# Fitting a minibinder to a DUF1572 domain-containing protein

This site mixes two kinds of chemistry: hydrophobic side chains exposed on helices, and polar or charged groups beside them. A binder must cover the first while offering partners to the second. The target is a DUF1572 domain-containing protein from Chitinophagaceae, possibly just one domain of it, and the binder has 77 residues. All structures and changes in binding described here are a model's predictions, not experimental observations.

Target: MSTEQLYLDSIRRQFNAYKTLGDHCLQQLTEEEINRSPASGSNSIAIIVQHMHGNLMSRFTNFLTEDGEKPWRQRDLEFTAARLLQPADLLQLWNEGWACLFTTLDSLQPTDLTKTVTIRTEPHAALDAINRQLAHHSSHVGQIILLTKMYKAENWQSLSIPRGQSRSFNEKMGQKT

Starting binder: GEKELEKYLDKLIKDYRKANKSDVKLSDETKKLILKLMKISNDDDVDFKAAIKGDPEEVAKAYIFLALAIGVLTGDN

Folding the sequences together gives this model.
């Protein structure tokens, strides 16, 4: 197996791992949670997914032959809170963006990795352009995970252990020595 | 405890500004949210006790954690 084929196999597994982590988060979130802005000026999970979708579609549509920043991309609209999403619509964007990436990865030959692509007219080796996408989307999946844990931890604490009562609860749940 | 995490967060923010040549300013409310995330993340993502003691792997995770939190909470895209 060539180094290039090993890379393609590896990067496909890495992207799939991050998609799977995001899948688990999105499956447990409510409509309110996906659209919630946790602080003034912060991104919601819906905004993060809209941005990931626009980026994935822009970079990976005709990956080898077109600039990675498509003229039809409306990047500013990816960050507008005025577009509130239902969970099903969010999942459709999520899956569509990832499908574009995986279809592209499946179409690549090992010899394509050293070809030059452009992003906003700047040249990149195809391999480098793919690596930049892994870094970009793994970061956004990390953000989705952080927000999901925050929302579910608050709900759990609000229902299970009122603030100020944890000492009694801990004594019942386990004798830790 | 929480004072130790808060002091470490202030160090992480200072280091983040230096490393990124950033003037980012975090409101008290945003810092409280990040502290809350630090407590939640300590279970299986970042060991902040080990990071405070200088464990190199956990220090690296702590900086990545802060970058992710700042990015989402300030809308920096």
């Amino acid at each position: 197996m060539s180094t290039e084929q090993l890379y393609l196999d590896s990067i496909r597994r890495q992207f799939n791992a991050y998609k799977t982590l995001g899948d688990h988060c999105l499956q447990q979130l409510t409509e309110e949670e996906i659209n919630r802005s946790p602080a003034s000026g912060s991104n919601s999970i819906a905004i993060i997914v809209q941005h990931m979708h626009g980026n994935l579609m822009s970079r990976f549509t005709n990956f080898l032959t077109e600039d990675g920043e498509k003229p039809w991309r409306q990047r500013d609209l990816e960050f507008t809170a005025a577009r509130l999403l239902q969970p099903a619509d969010l999942l459709q964007l999520w899956n569509e963006g990832w499908a574009c990436l995986f279809t592209t990865l499946d179409s690549l030959q090992p010899t394509d990795l050293t070809k030059t692509v452009t992003i906003r007219t700047e040249p990149h080796a195809a391999l480098d352009a793919i690596n930049r996408q892994l870094a970009h989307h793994s970061s956004h999946v990390g953000q989705i995970i952080l927000l999901t844990k925050m929302y579910k931890a608050e709900n759990w604490q609000s229902l299970s252990i009122p603030r100020g009562q944890s000492r009694s609860f801990n004594e019942k749940m386990g004798q830790k020595t | 405890g929480e004072k130790e995490l808060e002091k470490y967060l202030d160090k992480l923010i200072k280091d983040y500004r230096k490393a990124n040549k950033s003037d980012v300013k975090l409101s008290d409310e945003t810092k409280k949210l990040i502290l809350k995330l630090m407590k939640i993340s300590n279970d299986d993502d970042v060991d902040f006790k080990a990071a405070i003691k200088g464990d190199p792997e956990e220090v690296a995770k702590a900086y990545i954690f802060l970058a992710l939190a700042i990015g989402v909470l300030t809308g920096d895209n």

At the outset, the binder's helix 2 lies against the target's P38, K149, M150, A153 and E154. Its helix 4 meets the target's S139 to L147 stretch and the loop from P38 to N43.

## Round 1

Changing L to M at position 33, in the binder's helix 2, is predicted to weaken binding. L33 rests on the target's P38, and methionine keeps that contact while also reaching M150. The extra reach brings no benefit, perhaps because a flexible chain costs more to hold in place than branched leucine. The starting design stays.

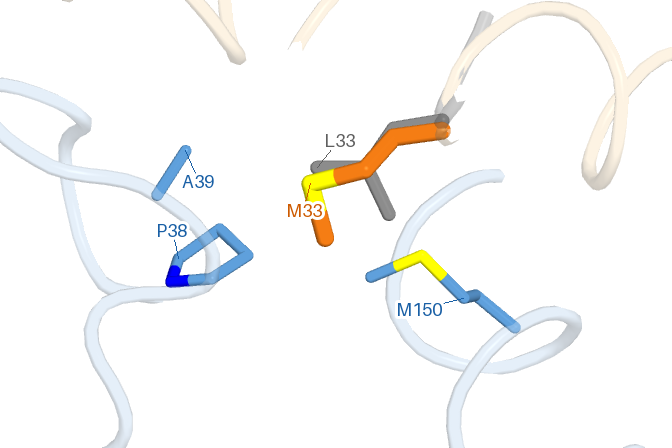
L to M at position 33 near the target's P38, A39 and M150, with the old side chain gray, the new one orange and target residues blue. Throughout, dashed lines are the polar contacts of just the one model drawn; the text counts only contacts that most of the models share.

## Round 2

Four changes go in together: L to T at position 33, S to P at 41, L to Y at 73 and N to Y at 77. The variant scores far below the starting design, and the model cannot place it reliably.

The binder's L33 and L73 normally share the target's P38, while N77, in the binder's tail, hydrogen-bonds to the target's N43 and leans on F79. Proline could also disrupt helix 2. Any of these changes might be responsible.

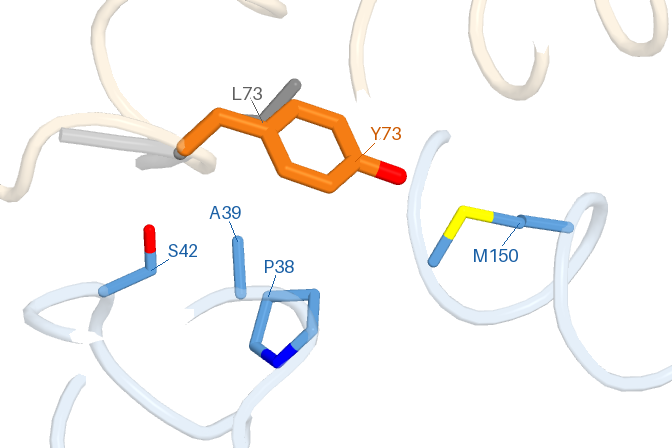
L to Y at position 73, with the target's P38, A39, S42 and M150.

## Round 3

With L to H at position 68, in helix 4, predicted binding weakens sharply and no dependable pose remains. Leucine lies across the target's S139, G142 and Q143, and a backbone hydrogen bond links it to Q143. Glycine leaves a shallow hollow on a helix, which leucine probably fills better than a flat, polar ring.

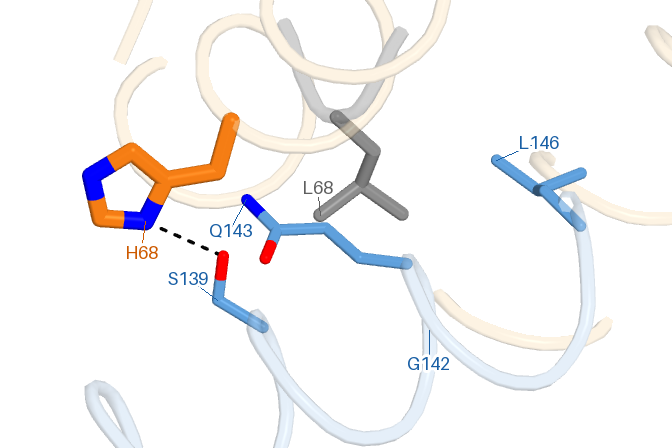
L to H at position 68, with the target's S139, G142, Q143 and L146.

## Round 4

Swapping T to V at position 74, late in helix 4, scores far below the starting design. The complex becomes uncertain, although T74 only grazes the target's G41. Valine has a similar shape but no hydroxyl, which might matter for local structure; the contacts do not explain so large an effect.

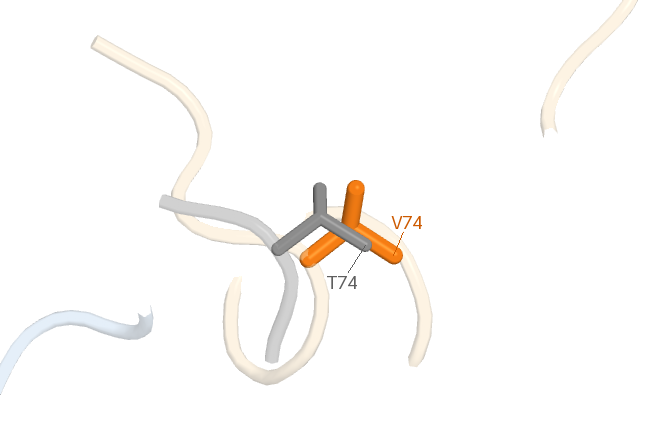
T to V at position 74, with no target residue near enough to draw.

## Round 5

The change S to M at position 41, in helix 2, is predicted to strengthen binding. Serine has no lasting contact with the target, whereas methionine reaches its L146 and K149. A longer nonpolar chain likely helps by covering the leucine and the hydrocarbon stem of the lysine. This variant becomes the best design so far.

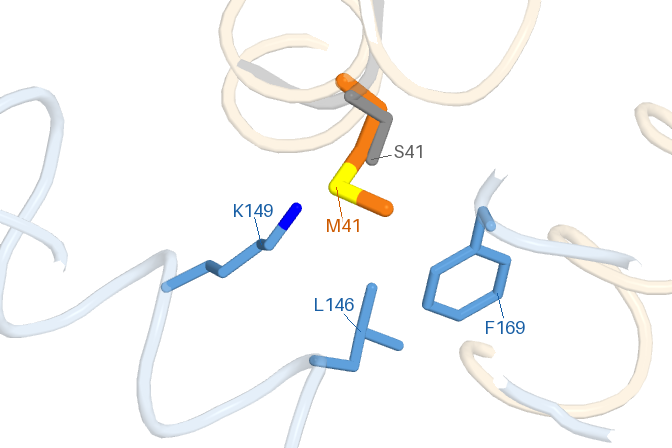
S to M at position 41, with the old binder overlaid on the new pose beside the target's L146, K149 and F169.

## Round 6

This round combines L to A at position 33, D to N at 45, K to R at 61 and I to A at 64. It scores far below the best design so far.

Alanine at 33 gives up the target's P38 and A39. At loop position 45, the salt bridge to the target's K149 becomes a hydrogen bond, and contact with F169 disappears. In helix 4, R61 loses the lysine's contact with the target's N170, while neither residue at 64 engages the target. The binder's N77 also lets go of the target's N43. The damage cannot be assigned to one change.

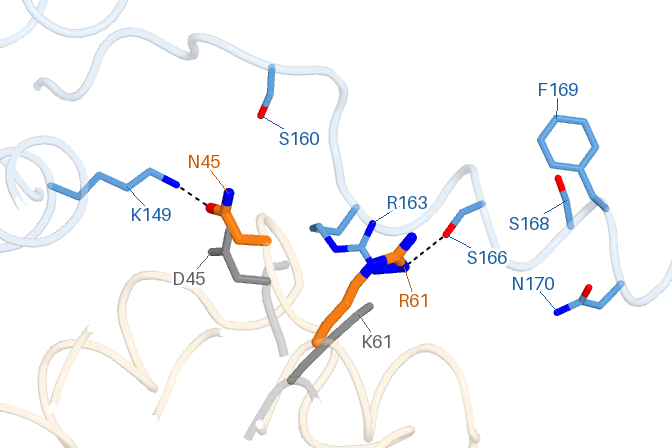
D to N at position 45 and K to R at 61, with target residues including K149, F169 and N170.

## Round 7

Together, M to L at position 41, L to V at 68, A to I at 69 and L to W at 73 are predicted to weaken binding greatly. No trustworthy pose emerges. Every replacement is hydrophobic, so shape is a plausible problem. Shorter chains at 41 and 68 may fall short of the target's L146 and G142, while larger ones at 69 and 73 may crowd its L146 and P38.

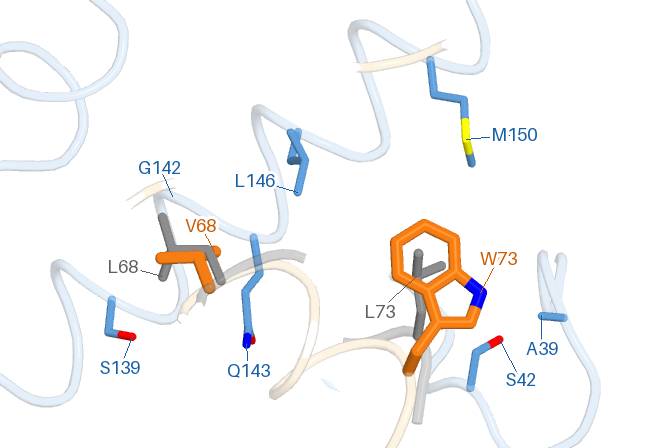
L to V at position 68 and L to W at 73, overlaid on the earlier pose near the target's S42, G142, Q143 and M150.

## Round 8

The variant with T to I at position 30, in helix 2, scores above the best design so far and replaces it. Both side chains merely brush the target's A39. Elsewhere, the binder's L73 gains a backbone hydrogen bond to the target's S42, while the one between the binder's G75 and the target's G41 is lost. Isoleucine may subtly reseat the binder against this loop, but its own contacts do not account for the gain.

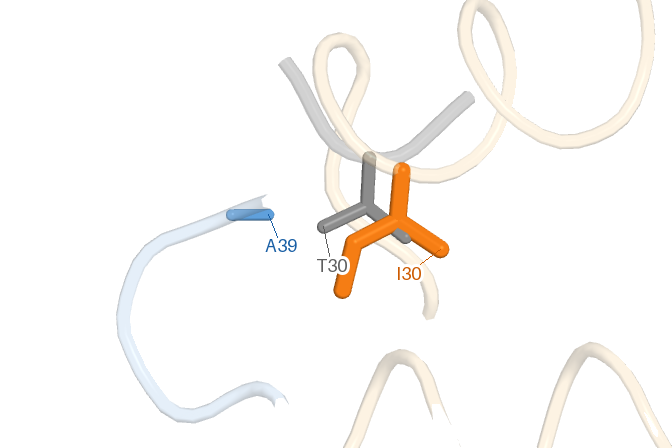
T to I at position 30, beside the target's A39.

## Round 9

Here the changes are L to R at position 37, D to T at 45, A to V at 69 and G to A at 71. Predicted binding falls steeply, and the binder's placement becomes unreliable.

Arginine brings charge to a helix 2 position that covers the target's L146 and M150, and threonine cannot form the salt bridge to K149. The helix 4 changes add bulk near the target's L146 and Q143. All are possible causes, and none is isolated.

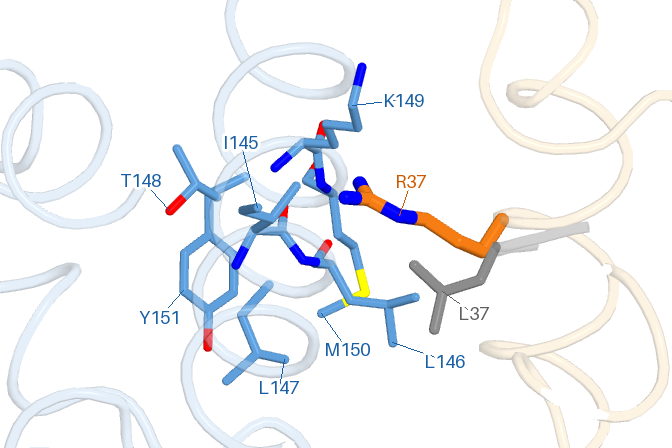
L to R at position 37, overlaid on the earlier pose among target residues including L146, K149 and M150.

## Round 10

Changing D to E at position 76, in the tail, scores about level with the best design so far. Neither acid holds on to the target, so lengthening the chain while keeping its charge seems to matter little. D76 stays.

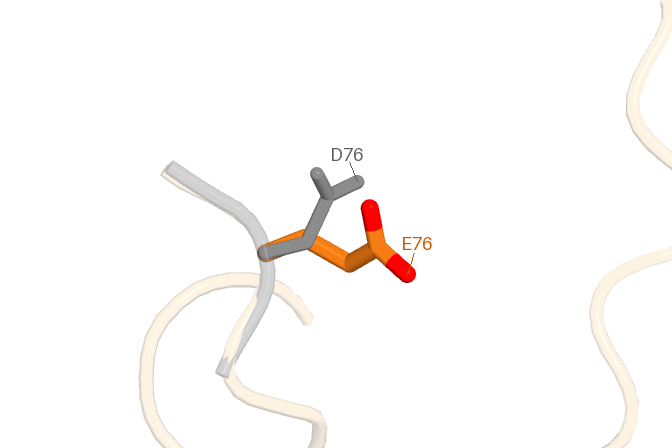
D to E at position 76, with no target residue within drawing range.

## Round 11

A large weakening of binding is predicted for V to N at position 72, in helix 4, and the model settles on no convincing pose. Valine nestles among the target's N43, Q143 and L147, with a backbone-to-backbone hydrogen bond to N43. Despite those amide neighbours, asparagine probably suits this partly hydrophobic niche poorly.

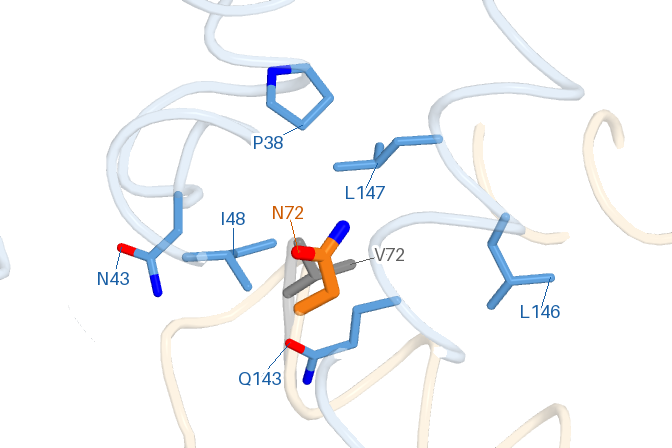
V to N at position 72, with target residues including N43, Q143 and L147.

## Round 12

The changes K to N at position 21, D to K at 43, D to E at 44 and Y to R at 63 jointly score above the best design so far, and all are carried forward. The first three lie in binder loops and the fourth in helix 4. None makes a stable target contact before or after. The binder's more positive charge or altered folding preferences could contribute, but the contacts offer no explanation.

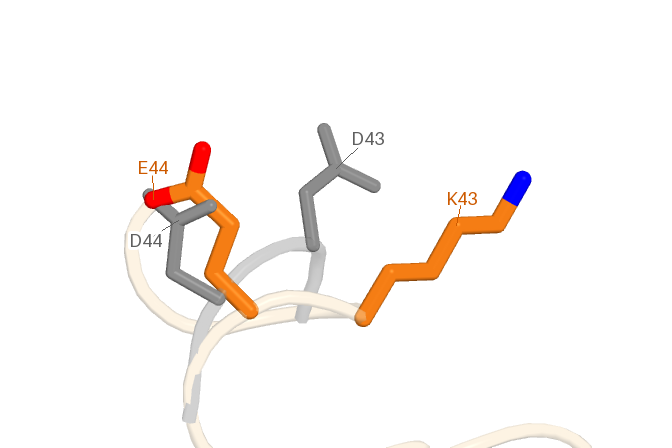
D to K at position 43 and D to E at 44, with the old binder overlaid on the new pose and no target residue close enough to show.

## Round 13

With V to F at position 72, the design scores far below the best design so far and lacks a reliable pose. Phenylalanine is hydrophobic like valine, but its ring is likely too large for the space among the target's N43, Q143 and L147.

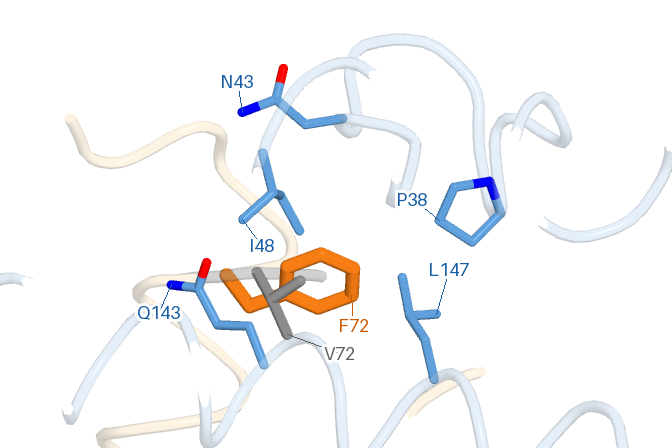
V to F at position 72, with the target's P38, N43, I48, Q143 and L147.

## Round 14

The change V to I at position 72 is predicted to weaken binding substantially. Isoleucine keeps the backbone hydrogen bond to the target's N43 and its contacts with Q143 and L147, but trades packing on N43 for L146. The binder's L68 now reaches that leucine too. Taken with asparagine and phenylalanine, this suggests a niche so closely matched to valine that one extra carbon disturbs the fit.

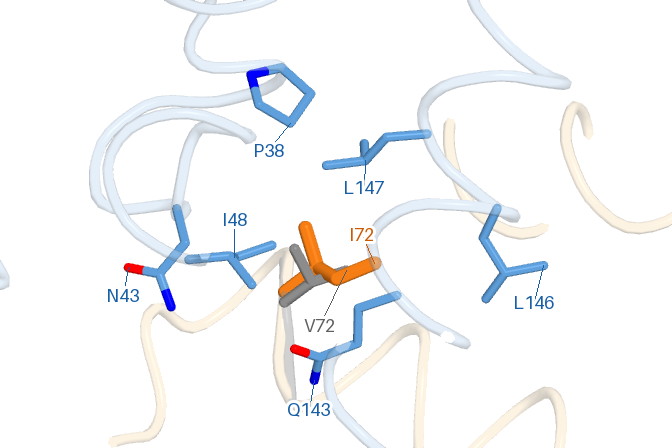
V to I at position 72, with target residues including N43, Q143, L146 and L147.

## Round 15

Combining K to A at position 32, L to M at 37, F to M at 65 and T to V at 74 scores below the best design so far, so none is kept.

Position 32 stays clear of the target, and M37 still covers the target's L146 and M150. In helix 4, however, M65 only skims L146, where the aromatic ring had packed, and V74 loses the faint contact with the target's G41. The binder's L33 also leaves the target's P38, and L68 loses its hydrogen bond to Q143. Looser packing is a plausible cause. V74 appears here in a modelled complex with a smaller penalty than in round 4, so its effect may depend on the surrounding sequence.

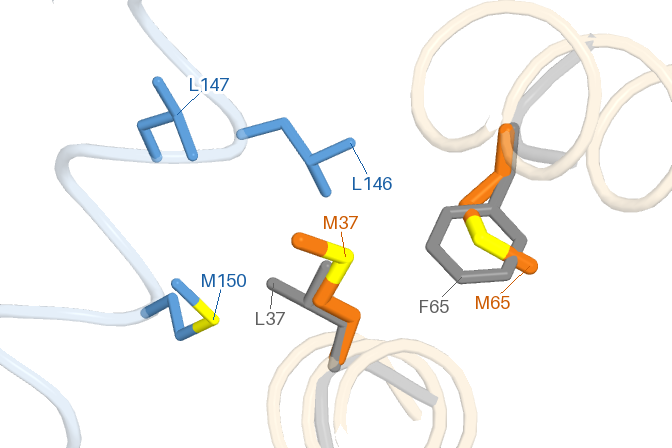
L to M at position 37 and F to M at 65, with the old binder overlaid on the new pose beside the target's L146, L147 and M150.

## The resulting design

The best design overall comes from round 12 and carries N21, I30, M41, K43, E44 and R63. It scores far above the start, with a confidently predicted interface.

Final binder: GEKELEKYLDKLIKDYRKANNSDVKLSDEIKKLILKLMKIMNKEDVDFKAAIKGDPEEVAKARIFLALAIGVLTGDN

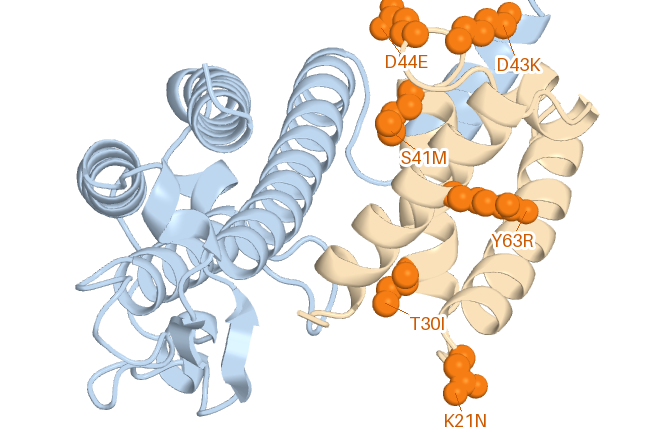
The whole final complex, with the target pale blue, the binder pale orange and side chains that differ from the start as orange spheres.

## What this target wants

The predictions favor closely fitted nonpolar side chains at the centre. Binder L37, I40, M41 and F65 cover the target's L146, M150 and A153, with methionine preferred over serine at 41. Leucine suits position 68 over the target's G142, and binder L33 and L73 share the target's P38. Position 72 favors valine over every alternative tried.

Around this core, the favored design pairs binder K36 with the target's E154 and binder D45 with the target's K149. Binder V72 and N77 hydrogen-bond to the target's N43, and binder L73 to its S42, though these polar links are not tested in isolation. Isoleucine at 30 and the round 12 group are favored for less clear reasons.

The predictions argue against histidine at 68, polarity or extra bulk at 72, methionine at 33 and, with less explanation, valine at 74. On this surface, additional contacts appear useful only when the side chain also fits.